Engineer: How does a helical binder grip a row of strands where greasy side chains and glycines lie among polar and charged groups? The target is a DUF3617 family protein: MLRTGTTSTRSSGRLRSGAIGAAIAALALVSPVRAAAPELGKLQPLQSGMWEVRDRETKATSRICLRSGTELIRLRHRSNGPCKSYLIEDGPSRVAVQYSCSKSGYGLTTIRRESSTLVQLTSEGMSNGQPFSFSVEARRTGGC

The starting minibinder has 63 residues: MSFEEILEKLAEKLKKEFEEQPDTLKVFIEFHEFQQKNKWSDEEFEEFEKFMFALFAYIIKNR

Backbone model:
Amino acid sequence: MLRTGTTSTRSSGRLRSGAIGAAIAALALVSPVRAAAPELGKLQPLQSGMWEVRDRETKATSRICLRSGTELIRLRHRSNGPCKSYLIEDGPSRVAVQYSCSKSGYGLTTIRRESSTLVQLTSEGMSNGQPFSFSVEARRTGGC
Amino acid sequence: MSFEEILEKLAEKLKKEFEEQPDTLKVFIEFHEFQQKNKWSDEEFEEFEKFMFALFAYIIKNR
């Protein structure tokens, strides 16, 4: 019963909770950031980097530097100030998000994740009094 | 009639129209037209967002 004393006392910079805590912290640091996209709910992670966005109707392409993935929610409102978002549908491979940038615009965006590097996306709404509706494929092409 | 009651009536109208002819963009256009007919406070816009959420949840469920 007195073996308990050996577990706690000895090693300071040592192997007690500090060392174990450091190892746990190191493991936590290995896979940190991707879970920090609350606006996307349960959607499985998307890789950060440069993504090409291709419109299915017009074939026009544009590029976006993706960090958390929330940049995809408001493609028509990328430069606006703070916006609110609400999850309507929330799954590991699909989300539907309503967003509102106050009176400057609002929309409904659906994201279907095919992989960490490929999504299909539709977005519909109003931007500065102009209706919009588009459907795009977005694919990671490299680093920013 | 309160602003909330007006929005409830609008949302119900748009649900019925969507059931007859599913067209999400038409829903957004009608919301925009309704917004343009009224000068909205920030508080009124928040109520609008609430009813918009309920309608869009219905639309997503019935697509």
């Amino acid at each position: 019963m007195l073996r308990t004393g050996t577990t706690s006392t000895r090693s300071s910079g040592r192997l007690r909770s500090g060392a174990i805590g450091a190892a746990i912290a190191a493991l936590a640091l290995v896979s940190p950031v991707r879970a920090a996209a609350p606006e996307l709910g349960k959607l499985q992670p998307l890789q950060s980097g440069m993504w090409e966005v291709r419109d299915r109707e017009t074939k026009a392409t544009s590029r976006i530097c993706l960090r958390s993935g929330t940049e995809l929610i408001r493609l028509r409102h990328r430069s606006n100030g703070p916006c609110k978002s609400y999850l309507i549908e929330d799954g590991p491979s699909r989300v539907a998000v309503q967003y509102s940038c106050s009176k400057s615009g609002y929309g409904l965006t659906t994201i279907r994740r095919e992989s960490s590097t490929l999504v299909q996306l539709t977005s519909e709404g109003m931007s500065n009094g102009q209706p919009f509706s588009f459907s795009v494929e977005a694919r990671r092409t490299g680093g920013c | 009639m309160s602003f909330e009651e007006i929005l409830e009536k609008l949302a119900e109208k748009l649900k019925k129209e969507f059931e007859e002819q599913p067209d999400t963009l038409k829903v957004f256009i009608e919301f925009h037209e309704f917004q343009q007919k009224n000068k909205w406070s920030d508080e009124e816009f928040e109520e609008f967002e609430k009813f918009m959420f309920a309608l869009f949840a219905y639309i997503i469920k019935n697509r």

Analyst: Its second and third helices lie against those strands, offering hydrophobic side chains and a few salt bridges. All structures and binding outcomes here are predictions from modelled interfaces, not measurements.

Engineer: Binder F28, in helix 2, rests on the target's Y106, G107, L108, E124 and G125. With F to H at position 28, would binding get stronger?

Analyst: No, it is predicted to weaken greatly. No reliable bound arrangement emerges, perhaps because this design depends on the larger, greasier ring.

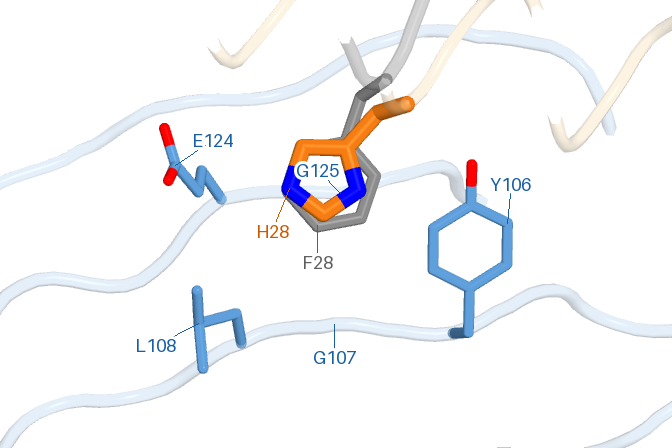
F to H at position 28 near target Y106, L108 and E124, with the old side chain gray, the new orange and target residues blue. The close-ups each come from a single predicted structure, whose polar contacts are dashed; the discussion ignores those that don't recur across predictions.

Engineer: Binder F31, in helix 2, grazes target Y106. Does F to Y at position 31 disrupt association?

Analyst: Yes, predicted association suffers. Tyrosine settles against Y106, but binder F48 loses that residue and binder W40 loses a backbone hydrogen bond to target K103, apparently a poor trade.

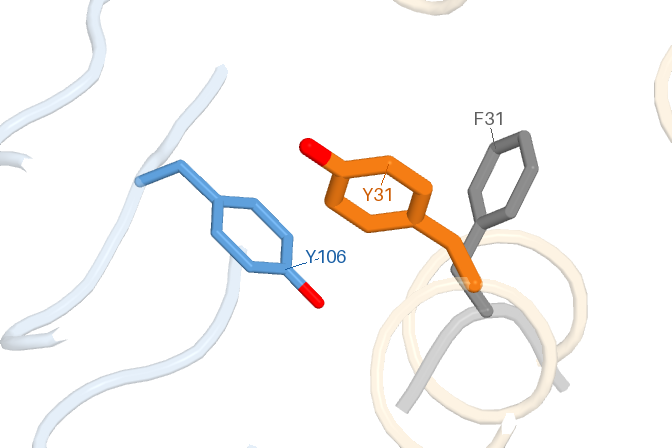
F to Y at position 31, beside target Y106.

Engineer: Binder F56, in helix 3, touches target Q98 and L108. Would F to W at position 56 compromise the hold?

Analyst: Yes, the modelled hold weakens. Tryptophan also reaches target I88, but binder M52 loses target Y106 and binder I60 loses L108, suggesting crowding.

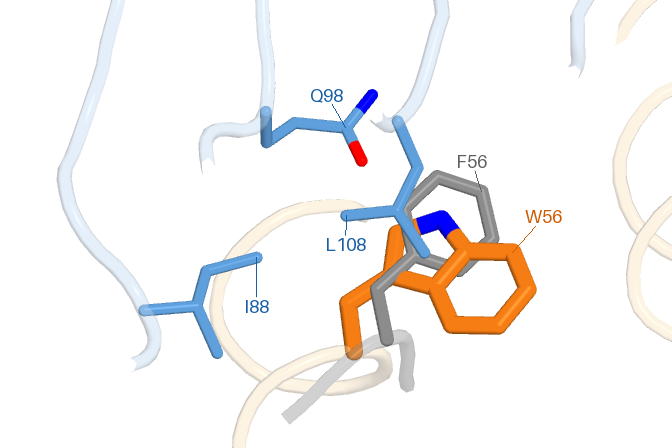
F to W at position 56, with target I88, Q98 and L108.

Engineer: Does changing that same ring, F to M at position 56, make a poorer binder?

Analyst: No, a better one is predicted, so it carries forward. Methionine touches only target Q98. Some contacts elsewhere go, but binder L25 gains target G125, and binder F53 gains target Y99 and S100. A slimmer, flexible side chain may let its neighbours settle.

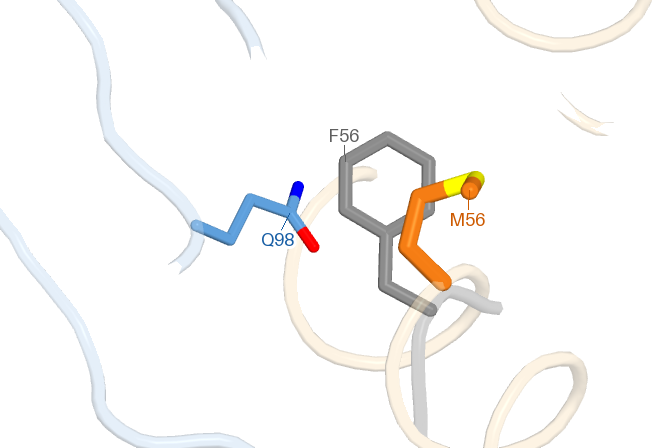
F to M at position 56 beside target Q98, with the old binder laid onto the new pose.

Engineer: Binder F31 still only brushes target Y106. Give me a call on F to Y at position 31 now: keep, cut, or indifferent?

Analyst: Cut; computed binding worsens. Tyrosine hardly reaches Y106 either. Among other rearrangements, binder F53 trades target Q98 and Y99 for I88, so the cost may be indirect.

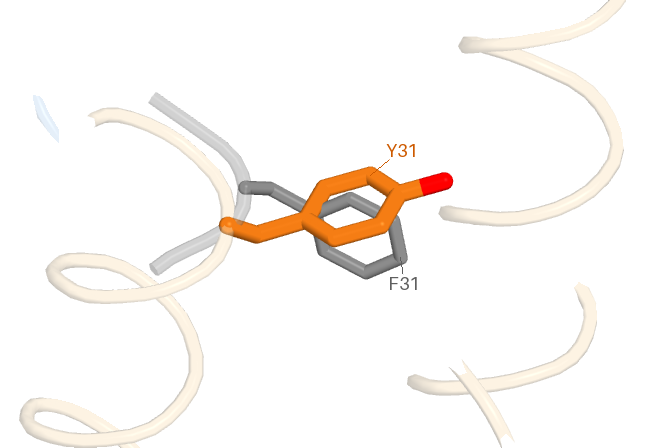
F to Y at position 31, with no target residue near enough to draw.

Engineer: Binder L25, in helix 2, lies on target G125. Could L to E at position 25 cost some grip?

Analyst: Yes, the predicted grip loosens sharply, leaving no dependable pose. Glycine exposes the strand's backbone, probably a poor place to bury a charge.

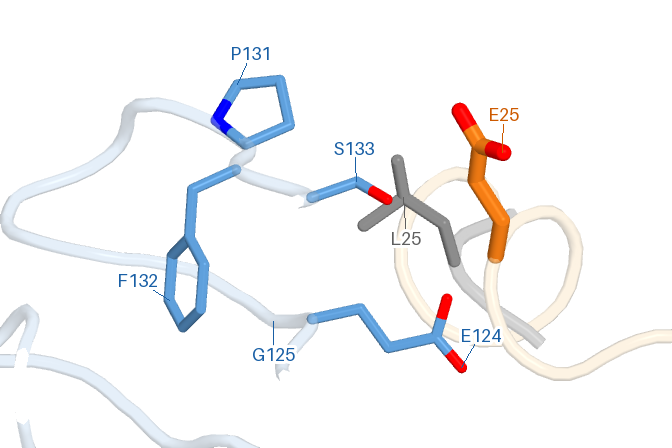
L to E at position 25, near target E124, G125 and S133.

Engineer: Binder E49, in helix 3, forms a salt bridge with target K84 and a hydrogen bond with target S100. Would E to H at position 49 strengthen binding?

Analyst: No, it is expected to weaken instead. Histidine only skims target S100, S102 and Y106, and losing both polar links is the likely cause.

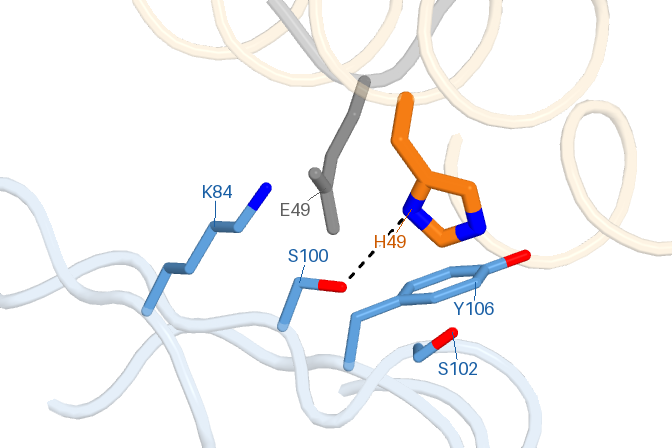
E to H at position 49, with target K84, S100, S102 and Y106.

Engineer: Binder M52, in helix 3, leans on target Y106. Does M to D at position 52 disrupt association?

Analyst: Yes, severely in the prediction, with no trustworthy pose. Short, charged aspartate presumably cannot cover an aromatic ring as methionine does.

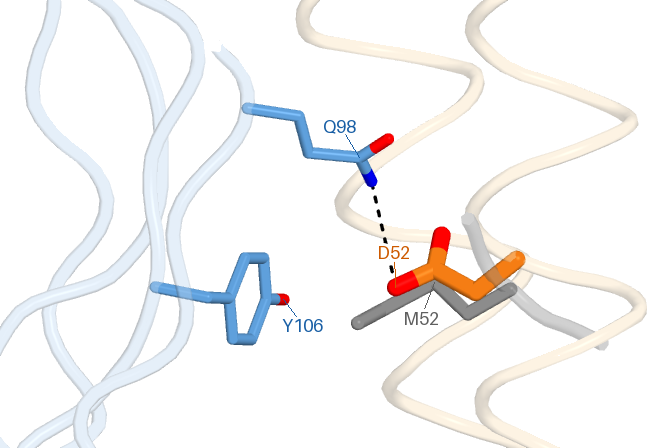
M to D at position 52, near target Q98 and Y106.

Engineer: Binder A57, in helix 3, touches target I88. Would A to D at position 57 compromise the hold?

Analyst: Unlikely; the predicted hold tightens, and the mutation stays. Aspartate meets target Y86 and hydrogen-bonds to it, while binder F53 gains target K84. Having a polar partner probably makes the charge acceptable here.

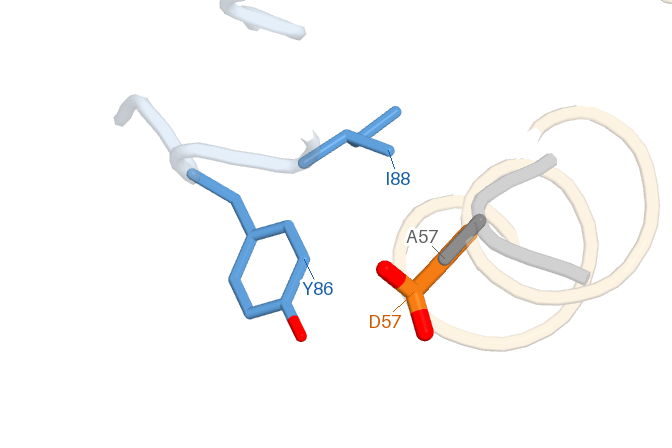
A to D at position 57, with target Y86 and I88.

Engineer: This trial pairs Q to E at position 35 with K to E at position 50. Binder Q35, in helix 2, hydrogen-bonds to target Y106; binder K50, in helix 3, has no lasting contact. Is the variant poorer than the best design so far?

Analyst: No, it is predicted to bind better, and both carry forward. E35 keeps the hydrogen bond, and the pose shifts, bringing binder L25 against target E124 and binder H32 against Y106. Added negative charge may suit the site's lysines, but neither mutation can be credited alone.

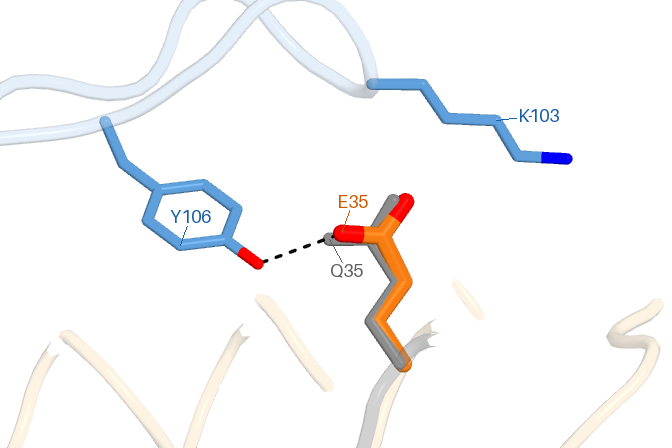
Q to E at position 35 near target K103 and Y106, with the old binder laid onto the new pose.

Engineer: Binder L25 now covers target E124 and G125, and binder E35 bonds to target Y106. What is your call on L to W at position 25 with E to Y at position 35?

Analyst: Cut; predicted binding is far worse, with no credible pose. The bulky rings may not fit, though either mutation could be responsible.

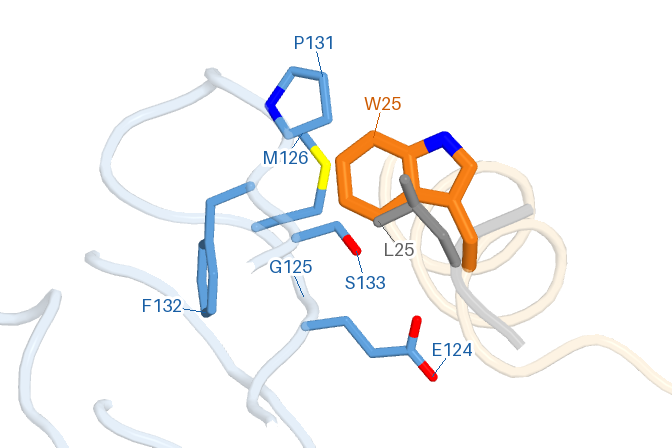
L to W at position 25 near target E124, G125 and P131, with the variant laid onto the earlier pose.

Engineer: Binder F53, in helix 3, spans target K84 to Y86 and Q98 to S100. Could F to Q at position 53 cost some grip?

Analyst: Yes, the modelled grip loosens. The pose moves and glutamine retains only Y86 and Q98, suggesting that a broad ring bridges these strands better.

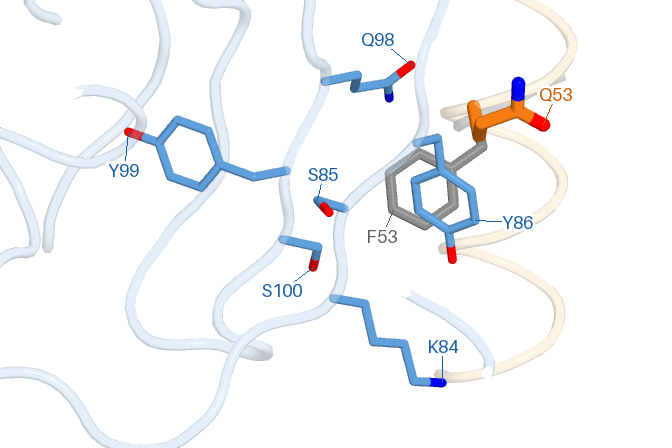
F to Q at position 53, with target K84 to Y86 and Q98 to S100.

Engineer: Binder F51, in helix 3, makes no persistent target contact. Would F to Y at position 51 strengthen binding?

Analyst: No, computed binding weakens. Tyrosine finds no stable partner either, and the pose shifts. The contacts don't explain the loss.

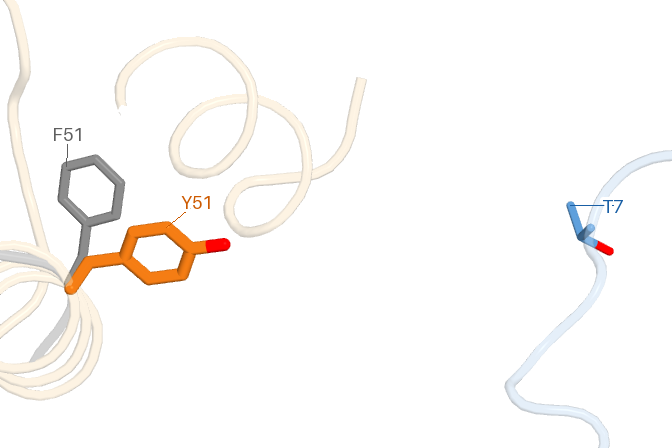
F to Y at position 51, with target T7.

Engineer: Binder E4, in helix 1, has no regular partner on the target. Does E to R at position 4 disrupt association?

Analyst: No, predicted association is about the same, so E4 stays. The pose moves, but arginine also lacks a partner, which may be why its charge matters little.

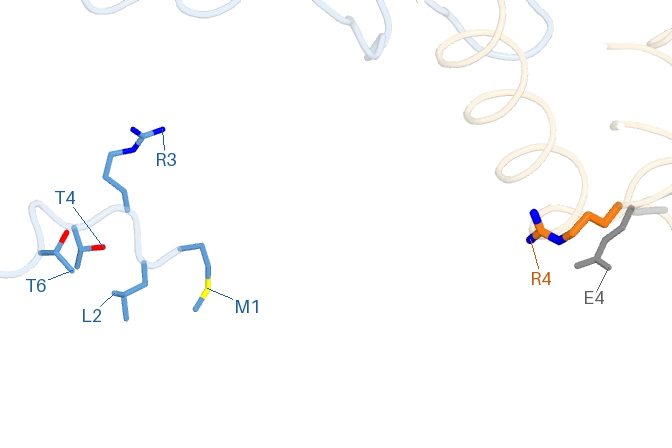
E to R at position 4, with target M1 to T4 and T6.

Engineer: Binder E8, in that helix, is similarly unengaged. Would E to K at position 8 compromise the hold?

Analyst: Unlikely; the expected hold hardly changes, and the mutation is left behind. Binder M56 gains target I88, but lysine makes no lasting contact, probably lying outside the interface.

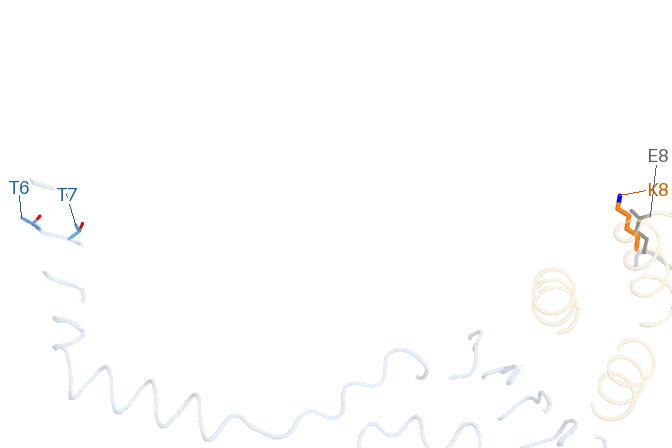
E to K at position 8, with target T6 and T7.

Engineer: Binder F28 still rests on target Y106 to L108, E124 and G125. Does F to H at position 28 give a poorer binder than the best design so far?

Analyst: No, this time a better one is predicted, and it is kept. Histidine retains Y106, G107 and G125 and hydrogen-bonds to target Q98, while binder M52 loses its backbone bond there. In the shifted pose, binder T24 reaches L108, binder F48 regains Y106, and binder L25 gains a backbone hydrogen bond with E124. The intervening mutations plausibly support a pose that satisfies a polar ring, as the starting design could not.

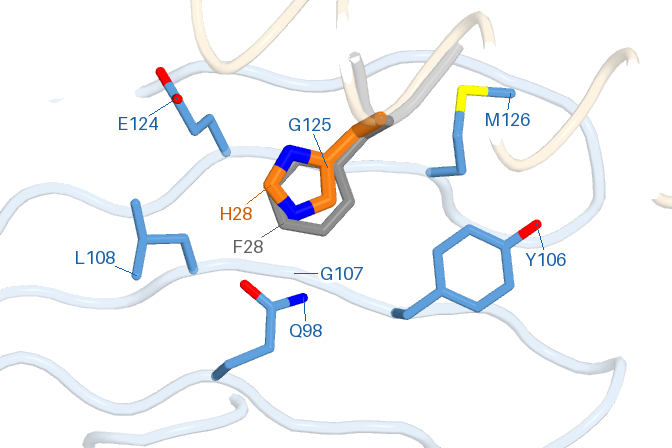
F to H at position 28, with target Q98, Y106, G107 and G125.

Engineer: Which design is best overall?

Analyst: That one, carrying H28, E35, E50, M56 and D57. Its interface is confidently modelled and its predicted binding is far better than at the start: MSFEEILEKLAEKLKKEFEEQPDTLKVHIEFHEFEQKNKWSDEEFEEFEEFMFALMDYIIKNR

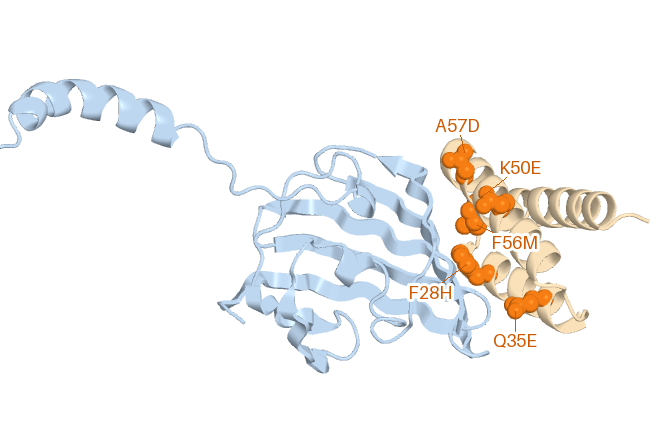
The final complex, with the target pale blue, the binder pale orange and changed side chains as orange spheres.

Engineer: So what does this target want from a binder?

Analyst: The predictions favor hydrophobic cover from binder L25, M52 and F53, with methionine rather than a ring at 56. They also favor polar groups with partners: binder E49 at target K84 and S100, binder D57 at target Y86, and a hydrogen bond from position 35 to target Y106. Histidine at 28, reaching target Q98, is favored only with the other retained mutations present. They disfavor acids at 25 and 52, histidine at 49, glutamine at 53, tyrosine at 31 or 51, and large rings at 25 and 35 together.